# Designing a nanobody against an Immunity protein 63 domain

How does a binder cover a surface that is both greasy and charged? Our target, an Immunity protein 63 domain-containing protein from an unclassified Pseudodesulfovibrio, offers a mostly helical site where aromatic and aliphatic side chains mix with lysines, arginines and glutamates.

Target sequence: MKTIKELQNELLRIGQIINANEDYLRIGEGVDVIIDVKIHGDEYHYIVIERGNEQKRIITNSSFELMFLFISSAAFSLSSRYAANNKIPGQDFRRLMFQHYLELLRRIGPRWEKRGQQKIDEILKKYPYEDE

Starting nanobody, 123 residues: QVQLVETGGGLVQAGGSLRLSCVASGGTSRILVVGWFRQAPGKERDFVAGIIMANGTTYYQDSVKGRFTISRDNAKNTVYLQMNSLKPEDTAVYYCKAYLGDIPFGLLDGTVWGRGTLVTVSS

Every structure and outcome here reflects how a computer model sees the interface, and none was measured in a lab. Each design is compared with the parent, the best design so far, and its mutations carry forward only if it does better. All mutations are in the nanobody, whose binding loops are CDR1, CDR2 and CDR3. Numbering is sequential along each chain.

1. Is D102Y enhancing, neutral or detrimental for affinity? Prediction: strongly detrimental. In CDR3, D102 forms salt bridges with target K56 and K119. Tyrosine cannot be placed with confidence, so its contacts are unknown, but losing a negative charge beside two lysines is a plausible cost.

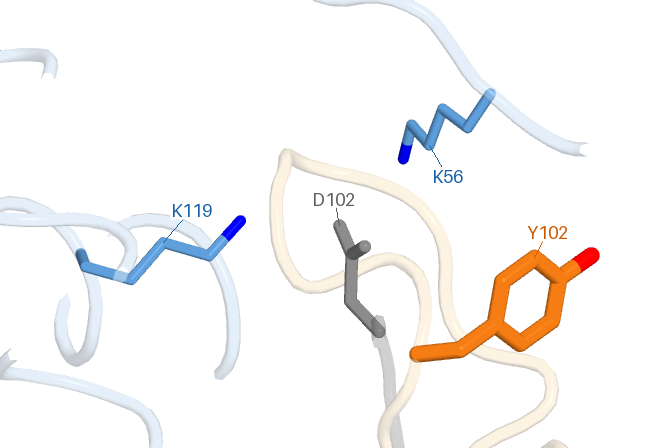
D102Y overlaid on the parent's pose near target K56 and K119, with the old side chain gray, the new one orange and target residues blue. Here and below, any dashes link polar atoms that lie close in one sampled model; the description keeps to bonds found in a majority of the models.

2. Does N55D help or hurt? Prediction: it helps. In CDR2, N55 rests against target R81. Aspartate is nearly the same shape but charged, and turns that contact into a salt bridge. This apparently outweighs losing the links from binder T57 to target R81 and from binder D102 to target K119. N55D is kept.

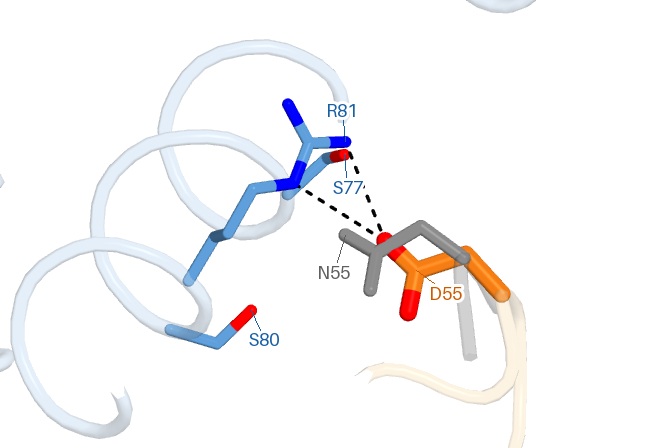
N55D beside target S77, S80 and R81.

3. Does G106A weaken or strengthen binding? Prediction: it strengthens it. This CDR3 glycine only grazes target F76, whereas alanine sits against both S73 and F76. The added methyl probably fills a small gap and may also steady the loop. G106A joins the parent.

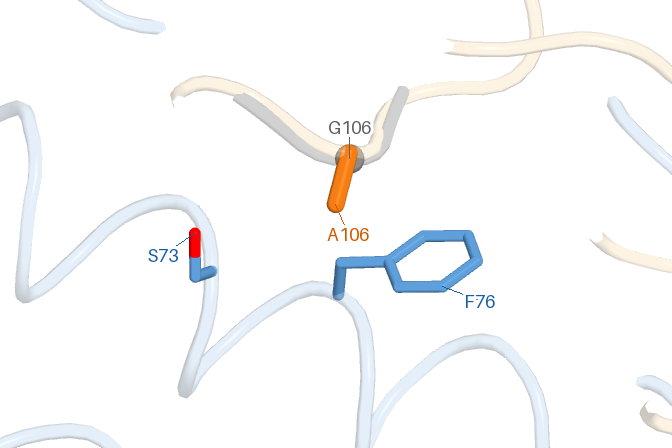
G106A with target S73 and F76.

4. Is L32F likely to harm binding? Prediction: yes, likely harmful. Leucine and phenylalanine at this CDR1 position both lie against target F76, so the contacts do not explain the drop.

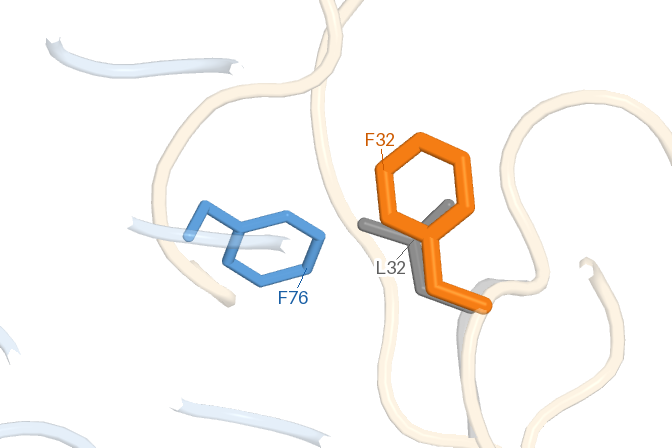
L32F next to target F76.

5. How do S29H, A54R and P104A together affect affinity? Prediction: they are detrimental. H29 in CDR1 brushes target E50 and Q55, and R54 in CDR2 meets target Y24 more fully than alanine does. In CDR3, A104 touches target Y46 and K56 but gives up proline's contacts with I58 and L69 and its backbone hydrogen bond to S73. Those losses may matter, though no single mutation can be blamed.

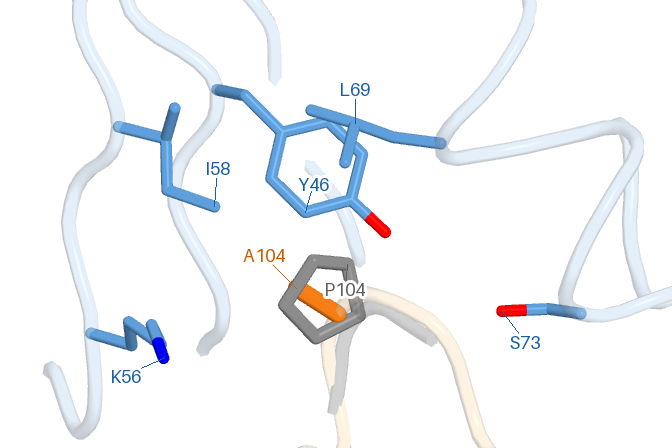
P104A among target Y46, K56, I58, L69 and S73.

6. Do L32W, Y59I and L107S help or hurt? Prediction: they hurt badly. In CDR3, L107 nestles among target F98, Y101, K119 and I123, while the small, polar serine contacts only F76. Position 59 in CDR2 loses target F93, and binder W32 shifts from target F76 to S77 and S80. Lost hydrophobic contact is a likely cause, and any of the three could contribute.

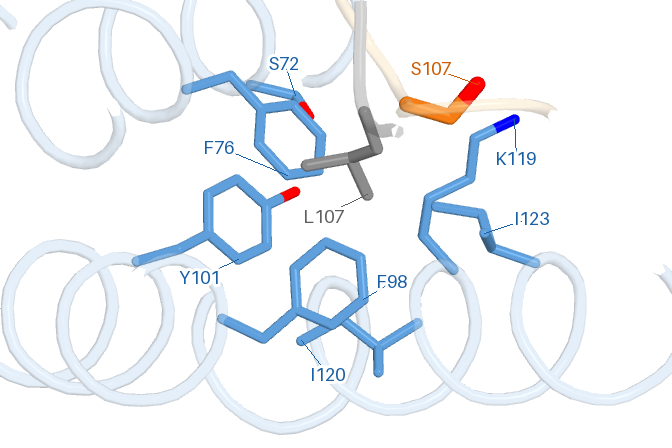
L107S with target F76, F98, Y101, K119 and I123.

7. Does L107I weaken or strengthen binding? Prediction: it weakens it. Isoleucine keeps target F98, Y101 and I123 but loses K119, and binder I103 loses its backbone hydrogen bond to target K56. Leucine and isoleucine differ only in branching, which suggests that this pocket is sensitive to shape.

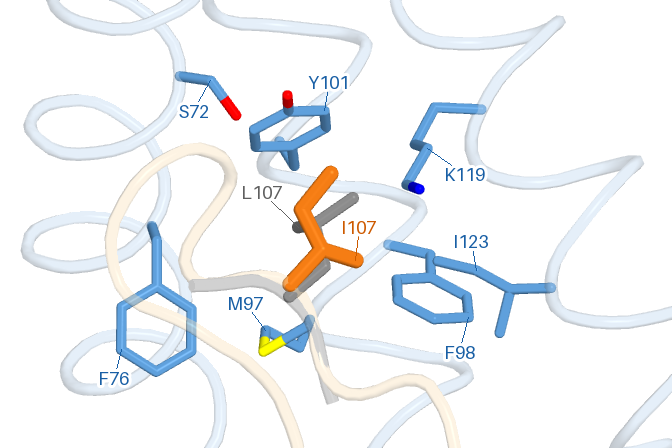
L107I amid target F98, Y101, K119 and I123.

8. Is V33I likely to be harmful? Prediction: no, likely neutral. Either side chain at this CDR1 position leans on target F93, and the extra carbon finds no new partner. The parent keeps valine.

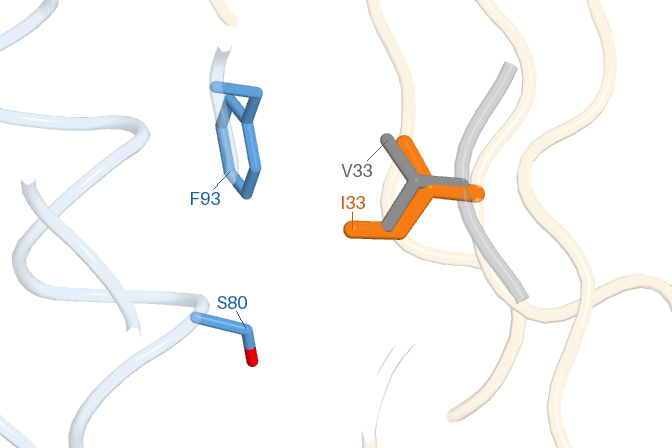
V33I near target S80 and F93.

9. Is Y99R enhancing, neutral or detrimental? Prediction: strongly detrimental. Y99 in CDR3 lies against target F93, and arginine's placement is too uncertain to interpret. Trading an aromatic contact for a positive charge may be the problem.

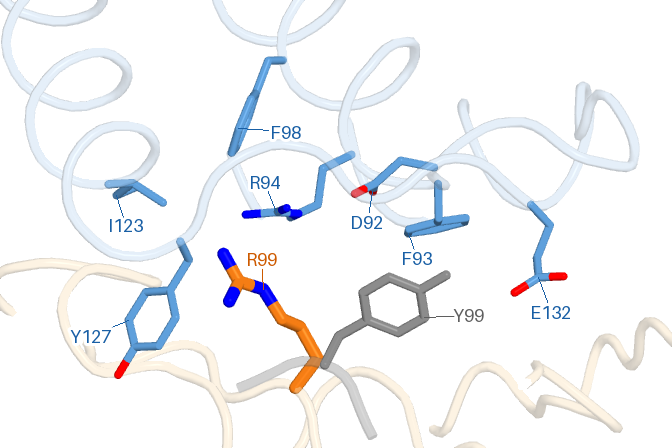
Y99R in the vicinity of target D92, F93, R94 and E132.

10. Does D109I help or hurt? Prediction: it hurts. Both residues at this CDR3 position contact target I123 and Y127, and the design even gains polar contacts elsewhere. The contacts leave this result unexplained.

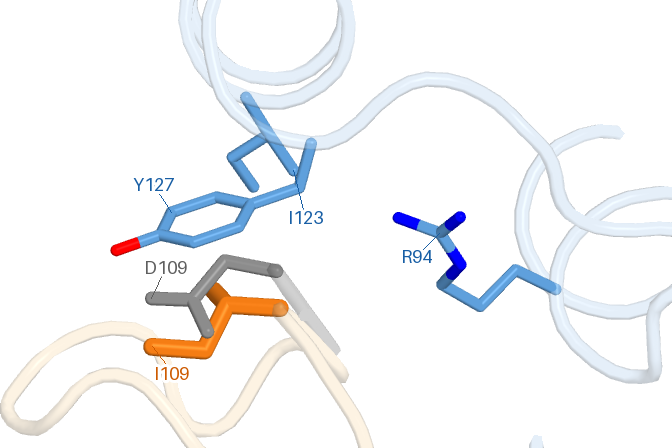
D109I with target R94, I123 and Y127.

11. Do L32F, A54R and P104A together weaken or strengthen binding? Prediction: they strengthen it. Binder F32 stays on target F76, while R54 lies along target Y24 and hydrogen-bonds to S73. Binder A104 only skims the patch that proline covers. Each mutation has appeared in a losing design (4 or 5), so their effects seem to depend on context. Perhaps arginine takes over the bond to target S73 that position 104 releases, but this design isolates none of the three. All carry forward.

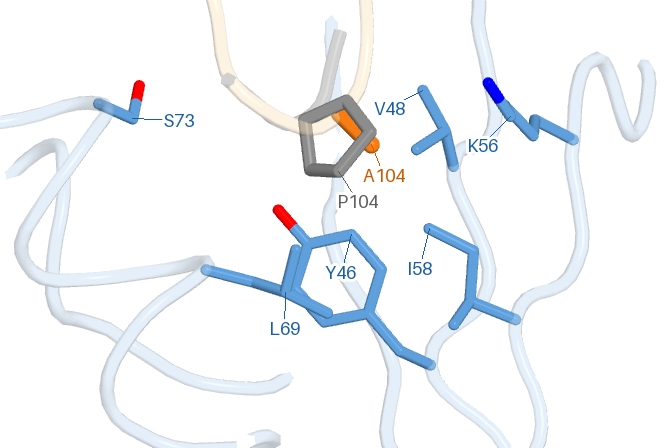
P104A with target Y46, V48, K56, I58, L69 and S73.

12. Is R54V likely to harm binding? Prediction: yes, likely very harmful. Valine hardly reaches target Y24, and its side chain cannot hydrogen-bond to S73. CDR3 also loses a contact with target V48 and a hydrogen bond to R94. In this parent, arginine's length and polar tip both appear useful.

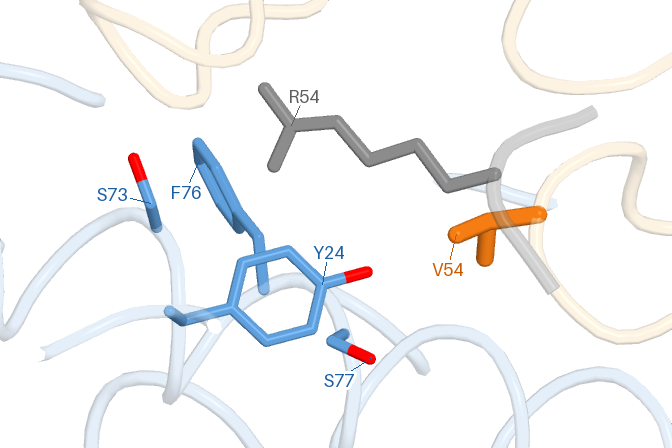
R54V facing target Y24, S73, F76 and S77.

13. What do F32A, A104P and A106G together do to affinity? Prediction: they are strongly detrimental. The smaller residues at 32 and 106 keep only a faint hold on target F76. The restored proline contacts target V48, and binder R54 loses its bond to target S73. Thinner packing around F76 is a reasonable suspect, though proline's share cannot be separated out.

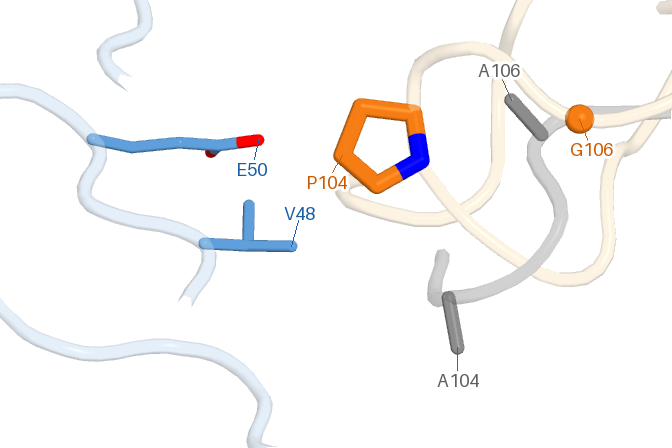
A104P and A106G with target V48 and E50, the parent overlaid on the new pose.

14. Does F105D help or hurt? Prediction: it hurts a great deal. In CDR3, F105 fits against target F68, L69 and K119, and its backbone hydrogen-bonds to S72. Aspartate exchanges all this for a salt bridge with K119, which seems poor compensation for taking a ring out of a hydrophobic patch.

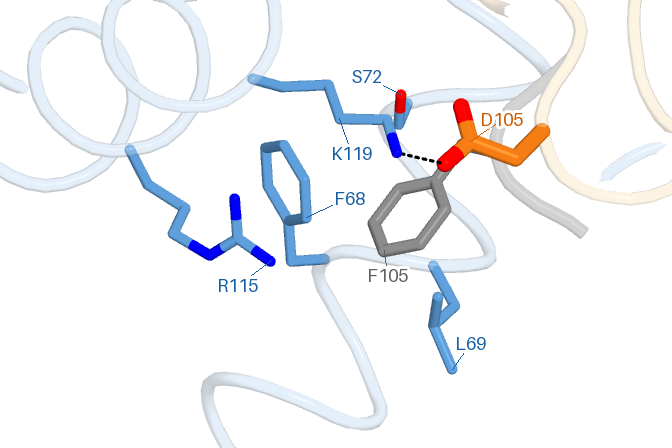
F105D among target F68, L69, S72, R115 and K119.

15. Do F32G, A106G and D109G weaken or strengthen binding? Prediction: they weaken it sharply. Binder G32 has no lasting target contact, and G106 scarcely meets target F76. Binder G109 retains the backbone hydrogen bond to target R94 but loses I123 and Y127. Three glycines strip away packing and probably loosen the loops as well.

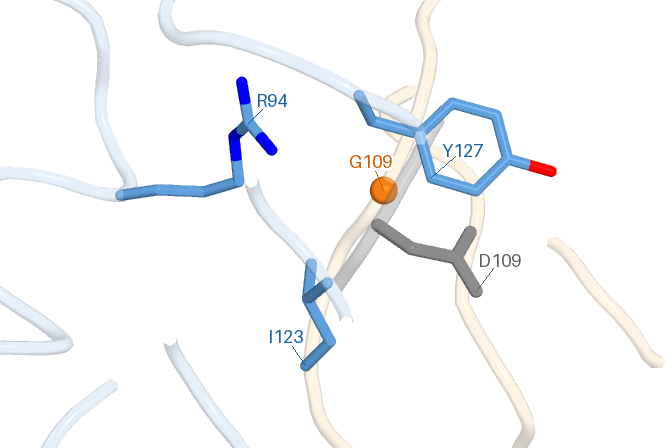
D109G beside target R94, I123 and Y127.

16. Is Y99K likely to be harmful? Prediction: yes, likely very harmful. Lysine gains a salt bridge with target D92, but gives up F93 and brings its positive charge close to target R94. Binder R54 and F105 also lose hydrogen bonds. Together with design 9, this suggests that position 99 suits an aromatic ring better than a cation.

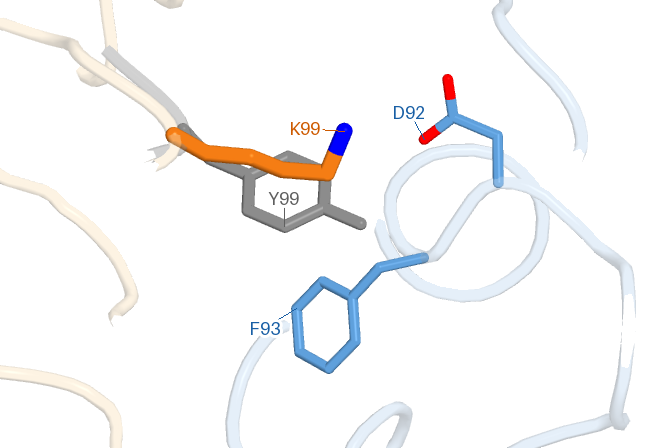
Y99K near target D92 and F93.

The best design overall is design 11, which carries L32F, A54R, N55D, P104A and G106A. It is predicted to be far better than the start, and its interface is modelled with confidence.

Final sequence: QVQLVETGGGLVQAGGSLRLSCVASGGTSRIFVVGWFRQAPGKERDFVAGIIMRDGTTYYQDSVKGRFTISRDNAKNTVYLQMNSLKPEDTAVYYCKAYLGDIAFALLDGTVWGRGTLVTVSS

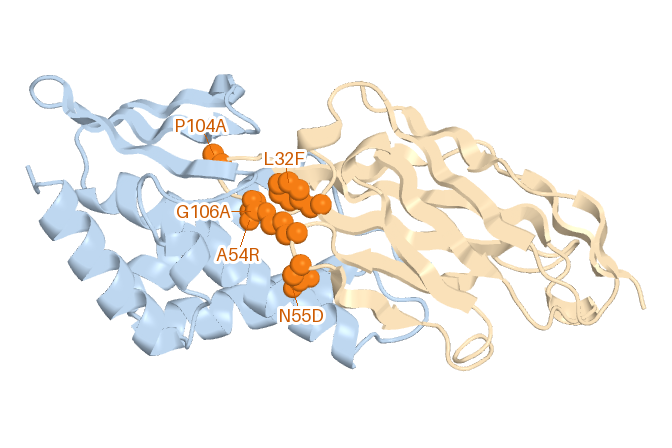
The final complex, with the target pale blue, the nanobody pale orange and side chains that differ from the start as orange spheres.

So what does this target want from a binder? The predictions favor a CDR3 that covers its hydrophobic patches with well-fitted side chains: tyrosine at 99 against target F93, phenylalanine at 105 against target F68 and L69, alanine at 106 against target F76, and leucine at 107 against target Y101 and I123. Binder Y59 and L108 extend this surface, though neither is tested alone.

Around that core, they favor aspartates at 55 and 102, paired with target R81 and K56, and aspartate over isoleucine at 109. Arginine at 54, reaching target Y24 and S73, is favored in combination with binder F32 and A104, so those three are best treated as a set.

The predictions argue against a positive charge at 99, an acid at 105, isoleucine at 107, valine at 54, and shrinking several contact residues at once. Here a new salt bridge looks worthwhile when it builds on an existing polar contact, and costly when it replaces aromatic packing.